Fitting a nanobody to an XRE-family helix-turn-helix domain

A hydrophobic patch bordered by charges asks a binder to cover nonpolar side chains without burying a charge unpaired. The XRE-family helix-turn-helix domain of a DNA-binding transcriptional regulator from Allisonella histaminiformans posed this problem. One of its helices displayed T48, I51, V52, G55 and A56, flanked by the basic K26 and K27 and by a loop, E60 to L63, in which acidic and hydrophobic residues alternated.

The target sequence was: MNAKELIGEMVNERMAKGWTQYRLAKKSGISREAIAKIERGNRTPNLTTFIVLMGAMGIEIELKKESEKK

The starting nanobody was: QVQLVETGGGLVQTGGSLRLSCKASGRGFDVYAAGWFRQAPGKERDFVAKINGNGRTTTYADSVKGRFTISRDNASNMVYLLMNNLKPEDTAVYYCAAGLPIKTRLTYESLYLYWGQGTQVTVSS

Modelled complex:
Amino acid sequence: MNAKELIGEMVNERMAKGWTQYRLAKKSGISREAIAKIERGNRTPNLTTFIVLMGAMGIEIELKKESEKK
Amino acid sequence: QVQLVETGGGLVQTGGSLRLSCKASGRGFDVYAAGWFRQAPGKERDFVAKINGNGRTTTYADSVKGRFTISRDNASNMVYLLMNNLKPEDTAVYYCAAGLPIKTRLTYESLYLYWGQGTQVTVSS
Repeated sequence: MNAKELIGEMVNERMAKGWTQYRLAKKSGISREAIAKIERGNRTPNLTTFIVLMGAMGIEIELKKESEKK
Repeated sequence: QVQLVETGGGLVQTGGSLRLSCKASGRGFDVYAAGWFRQAPGKERDFVAKINGNGRTTTYADSVKGRFTISRDNASNMVYLLMNNLKPEDTAVYYCAAGLPIKTRLTYESLYLYWGQGTQVTVSS
């Protein structure tokens, strides 16, 4: 899964929850303008921004080693 | 941006208890993990405890496990560190920090984005 696909999953989750970009901005503390640019593909989020946006929607990214995945 | 202010430090005798408070301001604090670190004079800053954004998962340094309790109240944007059975080696400046909302056993400082100014805890013999 590449960065574009990960951003797509983020957008899909926002839309599945029925959240506006404004609601995600309020919850995450990331500006609505930044969220809009990210979703349109005009800006690639840094890792921190991506993780915080996902966390705002209740998704915690987990670091797992391959030996722990079965 | 998240801003953090610690209070509740002070002088306490060995065996005593103290509760540190951390007040957060800024949007989205409940998204972040919260942590406590401490730094004794002349030493590196060490991990003490962390709690995830929703308050359900906690992690403690071995040296404080069983004596210290981290908790949070997201309605008031507060994080707490209850310290029981204090020892002279617990003497340090204690820092509150807000970190990335990830599931990890890692306790590195680099996972934490925002830091308070610190509050002094001194445990006398």

All structures and binding outcomes here were computed, and none was measured. Residues are numbered sequentially along each chain, without an antibody numbering scheme. Replacements were always made in the binder, and each mutant was built from and compared with the baseline, the best design up to that point.

The first mutant carried L100E, P101A and I102P in CDR3. L100 had rested on target T48 and I51, P101 on I51, V52 and G55, and I102 on I51 and I61. Predicted affinity fell sharply, and no reliable complex could be modelled. Adding a charge while trimming nonpolar side chains probably spoiled the cover over target I51.

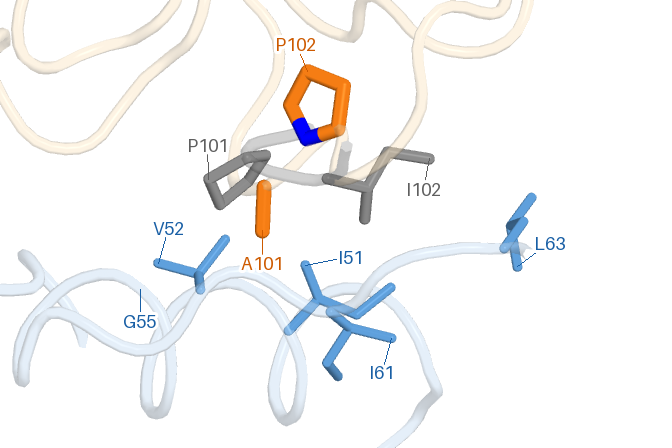
P101A and I102P are laid onto the baseline pose near target I51, V52 and I61, with old side chains gray, new ones orange and target residues blue. Throughout, dashed lines are the polar contacts of just the one model drawn; some don't hold up in repeat predictions, and the text doesn't count them.

The next paired V31W in CDR1 with K103N in CDR3. V31 had touched target K27, G55 and A56, while K103 lay against target E62 and made backbone hydrogen bonds with I61 and L63. A steep fall in predicted affinity followed, leaving the binding mode uncertain. Tryptophan may have been too bulky, or asparagine a poor neighbor for the acidic loop.

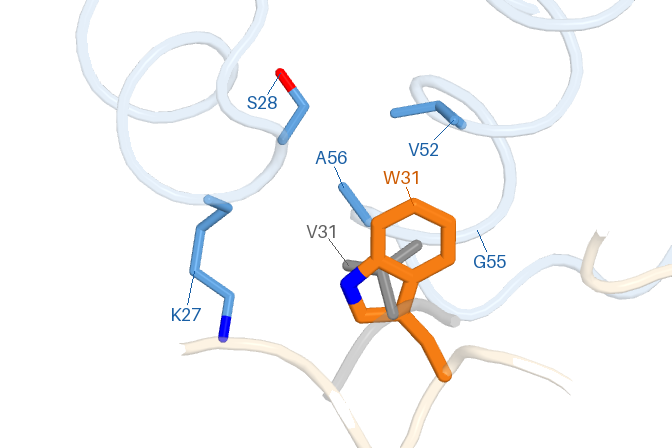
V31W is shown with target K27, G55 and A56.

R27L and D30W in CDR1 were then combined with L113V in CDR3. Binder R27 had stood near the like charge of target K26, D30 had formed a salt bridge with target K27, and L113 had touched target T48. Predicted affinity rose, and this mutant became the baseline. Binder L27 only grazed the target, W30 lay against target K27 and A56 and hydrogen-bonded to the K27 backbone, and V113 still touched T48. Binder V31 exchanged target K27 for V52, and I102 reached target L63. Less repulsion and more nonpolar contact could both have helped.

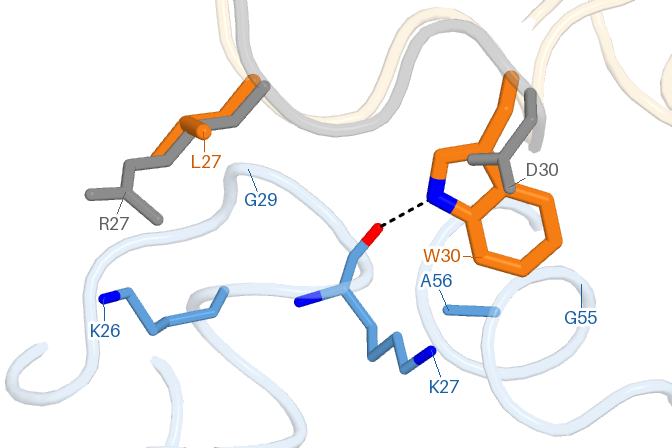
D30W and R27L are shown with target K26, K27 and A56.

L27W, P101R and T104D came next. Binder L27 had skimmed target K26, S28 and G29, P101 had sat on target I51 and V52, and T104 in CDR3 had brushed target L63. Predicted affinity dropped heavily, with no dependable pose. Placing charges beside hydrophobic target residues was a plausible cause, although the tryptophan might have contributed.

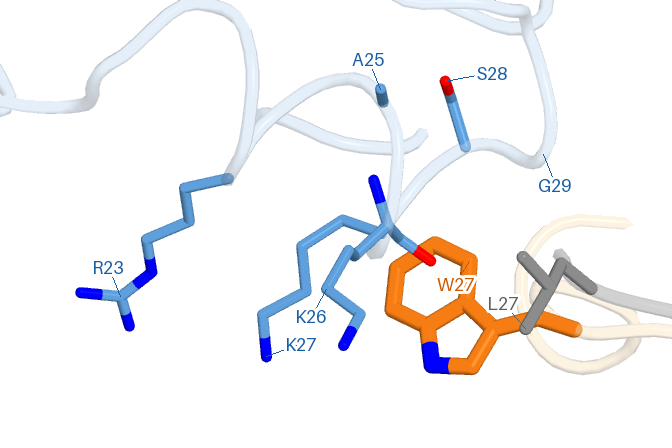
L27W is laid onto the baseline pose near target K26, K27 and G29.

W30D with K103R altered the tryptophan on target K27 and A56 and the lysine lying along target E60 to L63. Predicted affinity was essentially unchanged, so the baseline stayed. D30 regained its salt bridge to target K27, while R103 kept the backbone hydrogen bonds and added a salt bridge to target E62. Either both replacements were nearly neutral or their effects cancelled.

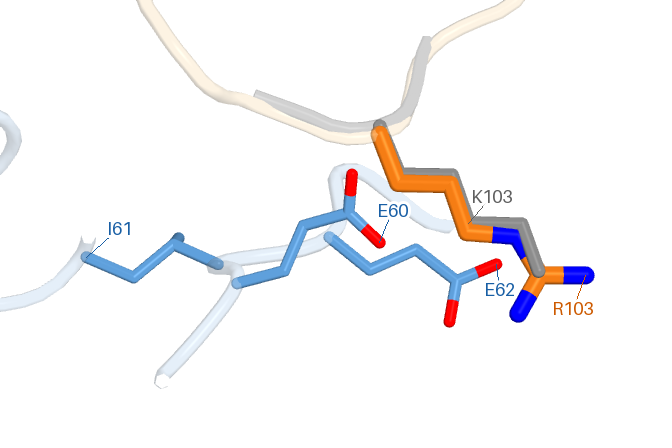
K103R is shown with target E60, I61 and E62.

Another mutant joined W30E, V31Y and P101L. W30 had covered target K27 and A56, V31 had touched V52, G55 and A56, and P101 had met I51 and V52. The result was a large fall in predicted affinity and no convincing complex. Glycine and alanine let a partner approach a helix closely, so tyrosine, like tryptophan before it, may have found too little room at binder position 31.

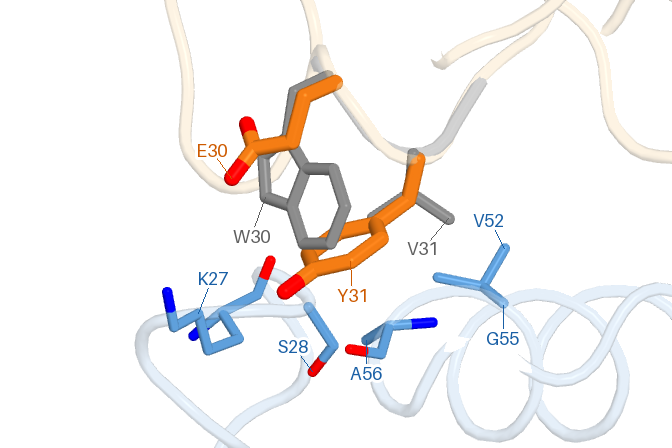
V31Y and W30E are laid onto the baseline pose near target K27, V52, G55 and A56.

G28S in CDR1 and L106G in CDR3 changed peripheral residues. Binder G28 had lightly met target K27, S28 and G29, and L106 had just reached target L63. Predicted affinity fell far below the baseline, and the pose was unresolved. Such faint contacts did not explain the loss, but removing or adding a glycine can alter a loop's shape.

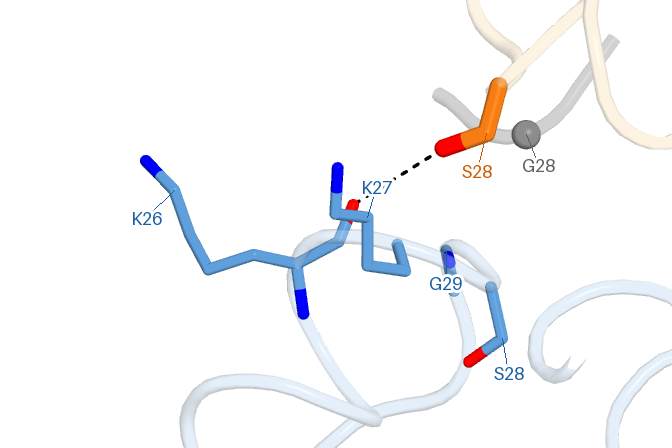
Binder G28S is shown with target K27, S28 and G29.

V31I added a carbon to the side chain on target V52, G55 and A56, while I102V removed one from the side chain on target I51, I61 and L63. Predicted affinity fell, though less drastically. I31 additionally touched target S28, and V102 no longer reached target L63. Lost reach at 102 or crowding at 31 could have been responsible.

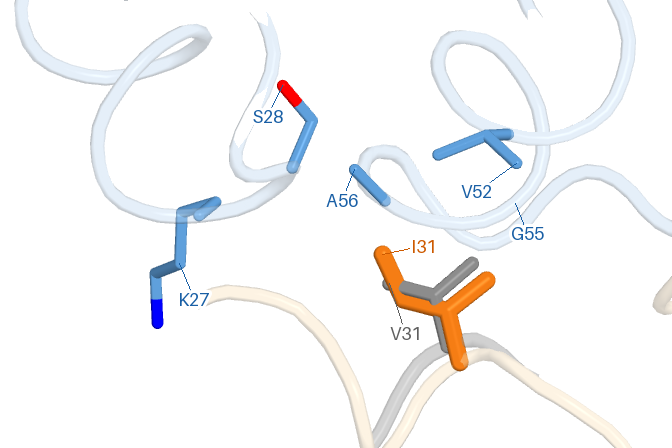
V31I is shown with target S28, V52, G55 and A56.

G53S in CDR2 was tried with R105T in CDR3. G53 had made no consistent target contact, whereas R105 had formed a salt bridge with target E68. A rise in predicted affinity made this the new baseline. Neither new residue touched the target steadily, so the contacts left the gain unexplained, though the salt bridge was evidently dispensable.

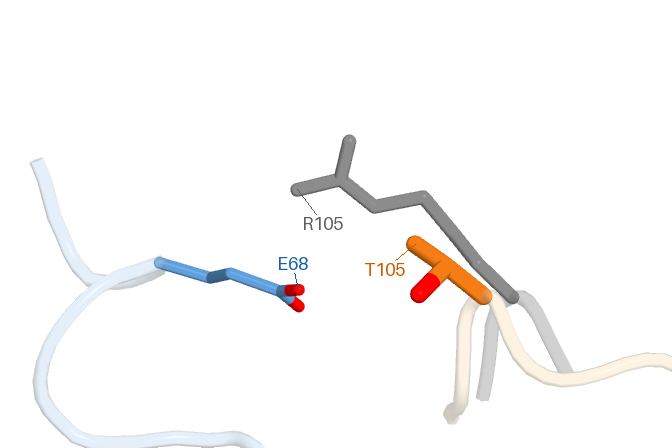
R105T is shown with target E68.

I102E and T104W replaced the isoleucine among target I51, I61 and L63 and the threonine at the edge of L63. Predicted affinity plunged, and the binder could not be placed reliably. A carboxylate among those hydrocarbon side chains would probably shed water without finding a partner, although the effect of W104 was not separated.

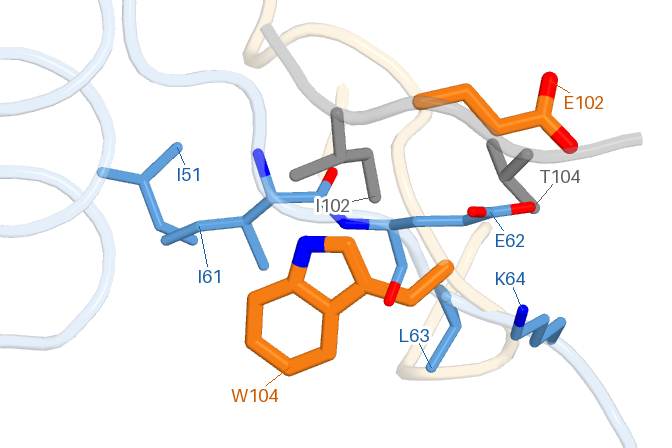
I102E and T104W are laid onto the baseline pose near target I51, I61 and L63.

V31I returned with L100F, enlarging residues that had touched target V52, G55 and A56 and target T48 and I51, respectively. There was a severe fall in predicted affinity, without a trustworthy pose. Since I31 had previously allowed a defined complex, suspicion fell on the rigid phenylalanine ring or on the combined bulk.

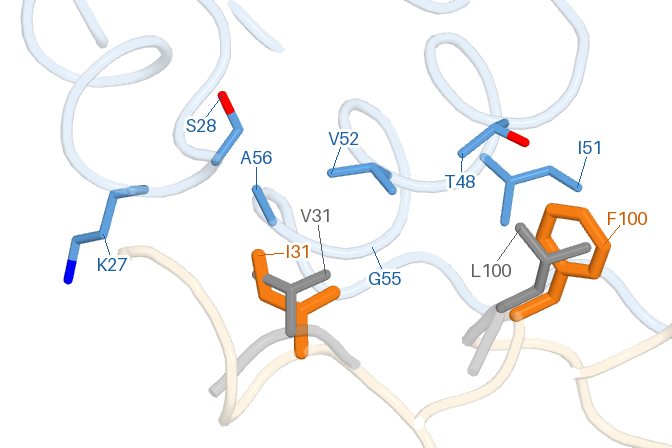
V31I and L100F are shown with target T48, I51, V52, G55 and A56.

V31L and I102A revisited the valine on target V52, G55 and A56 and the isoleucine on target I51, I61 and L63. Predicted affinity fell greatly, and no clear binding mode emerged. Alanine likely left a gap between the target's helix and loop, and leucine may have fitted poorly where valine had sat.

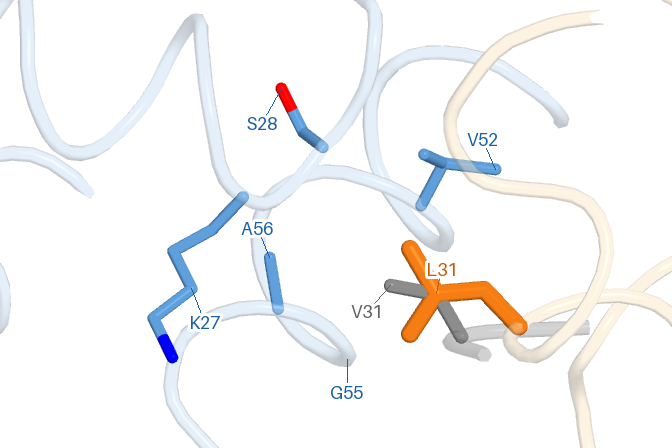
V31L is shown with target V52, G55 and A56.

P101L was next paired with K103R, changing the proline on target I51 and V52 and the lysine beside target E60 and E62. Predicted affinity declined steeply, with no credible pose. R103 had been tolerated in another mutant, which pointed toward P101L. Proline may have supplied both a compact contact and a backbone constraint that alanine, arginine and leucine lacked.

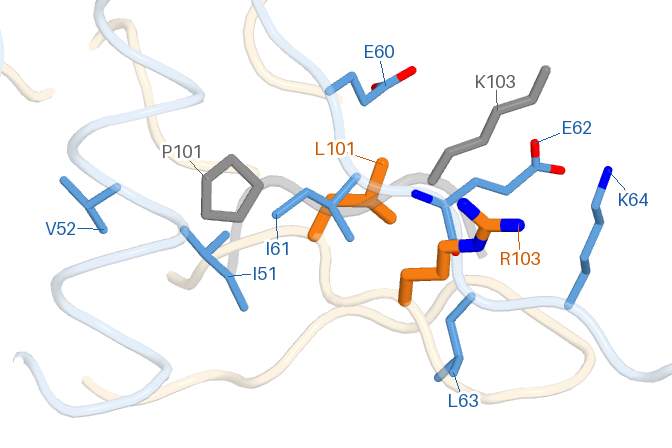
K103R and P101L are laid onto the baseline pose near target I51, V52, E60 and E62.

L27H and L100S replaced the leucine skimming target K26, S28 and G29 and the leucine on target T48 and I51. Again predicted affinity fell a long way, and the complex was poorly defined. Serine probably covered too little of the helix. Together with the glutamate and phenylalanine mutants, this suggested that binder position 100 suited an aliphatic side chain of moderate size.

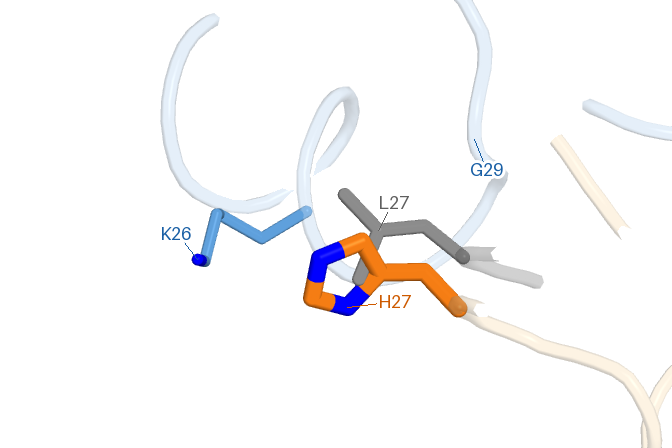
L27H is shown with target K26 and G29.

L27F altered the same lightly touching leucine, and K103P replaced the residue whose backbone bonded to target I61 and L63. The fall in predicted affinity was large, and no pose was secure. Proline lacks an amide hydrogen and bends the chain, so it likely disrupted that backbone pairing, though F27 could not be cleared of blame.

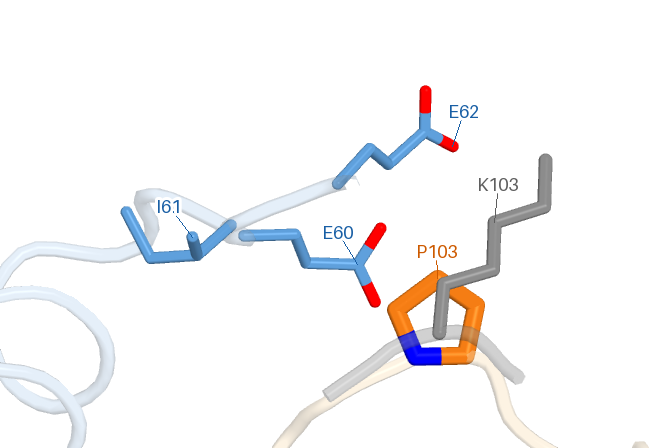
K103P is shown with target E60, I61 and E62.

Y32W in CDR1 was combined with T57R in CDR2. Y32 had rested on target V52, and T57 had lacked a steady target contact. Predicted affinity rose, and both replacements entered the baseline. W32 spanned target T48 and V52, while R57 formed a salt bridge with target E60. Broader cover of the helix, the new charge pair or both may have accounted for the gain.

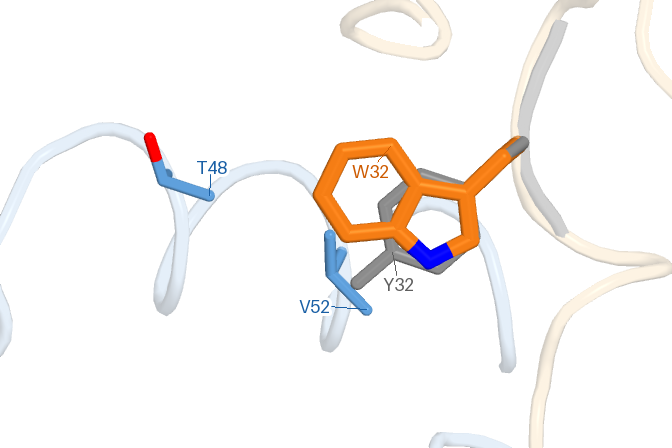
Y32W is shown with target T48 and V52.

G28S was tried again with Y108K in CDR3. Binder G28 had grazed target K27, S28 and G29, and Y108 had made no steady target contact. Predicted affinity fell markedly. The new serine touched target S28 and hydrogen-bonded to the backbone of target G29, while K108 found no lasting partner. These contacts did not explain the fall, but the poor showing of both G28S mutants hinted that CDR1 needed glycine's conformational freedom.

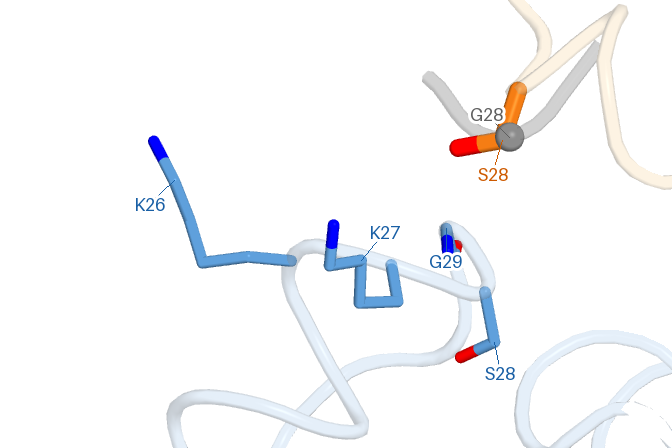
Binder G28S is shown with target K26, K27, S28 and G29.

The best design overall carried R27L, D30W, Y32W, G53S, T57R, R105T and L113V. Its predicted affinity was far above that of the start, and its interface was modelled with confidence.

Its sequence was: QVQLVETGGGLVQTGGSLRLSCKASGLGFWVWAAGWFRQAPGKERDFVAKINSNGRRTTYADSVKGRFTISRDNASNMVYLLMNNLKPEDTAVYYCAAGLPIKTTLTYESLYVYWGQGTQVTVSS

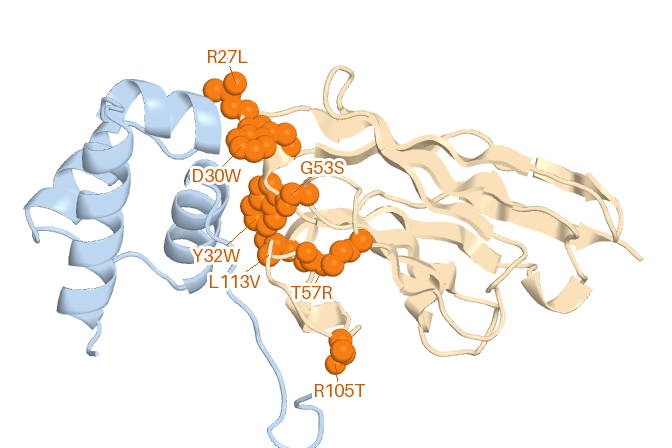
The final complex is shown with the target pale blue, the binder pale orange and side chains that differ from the start as orange spheres.

For this target, the predictions favored a closely fitted nonpolar core: binder V31 against target V52, G55 and A56, L100 on T48, P101 on I51 and V52, and I102 among I51, I61 and L63. Binder position 103 was best served by a long basic side chain near target E60 and E62, with a backbone free to bond to I61 and L63. Around this core, the preferred design had tryptophans at binder positions 30 and 32, leucine at 27 near target K26, and arginine at 57 facing target E60, although each arrived alongside other replacements. The predictions argued against enlarging binder V31, replacing P101, shortening I102, putting charged or polar residues in the core, placing proline at 103 and giving up the glycine at 28.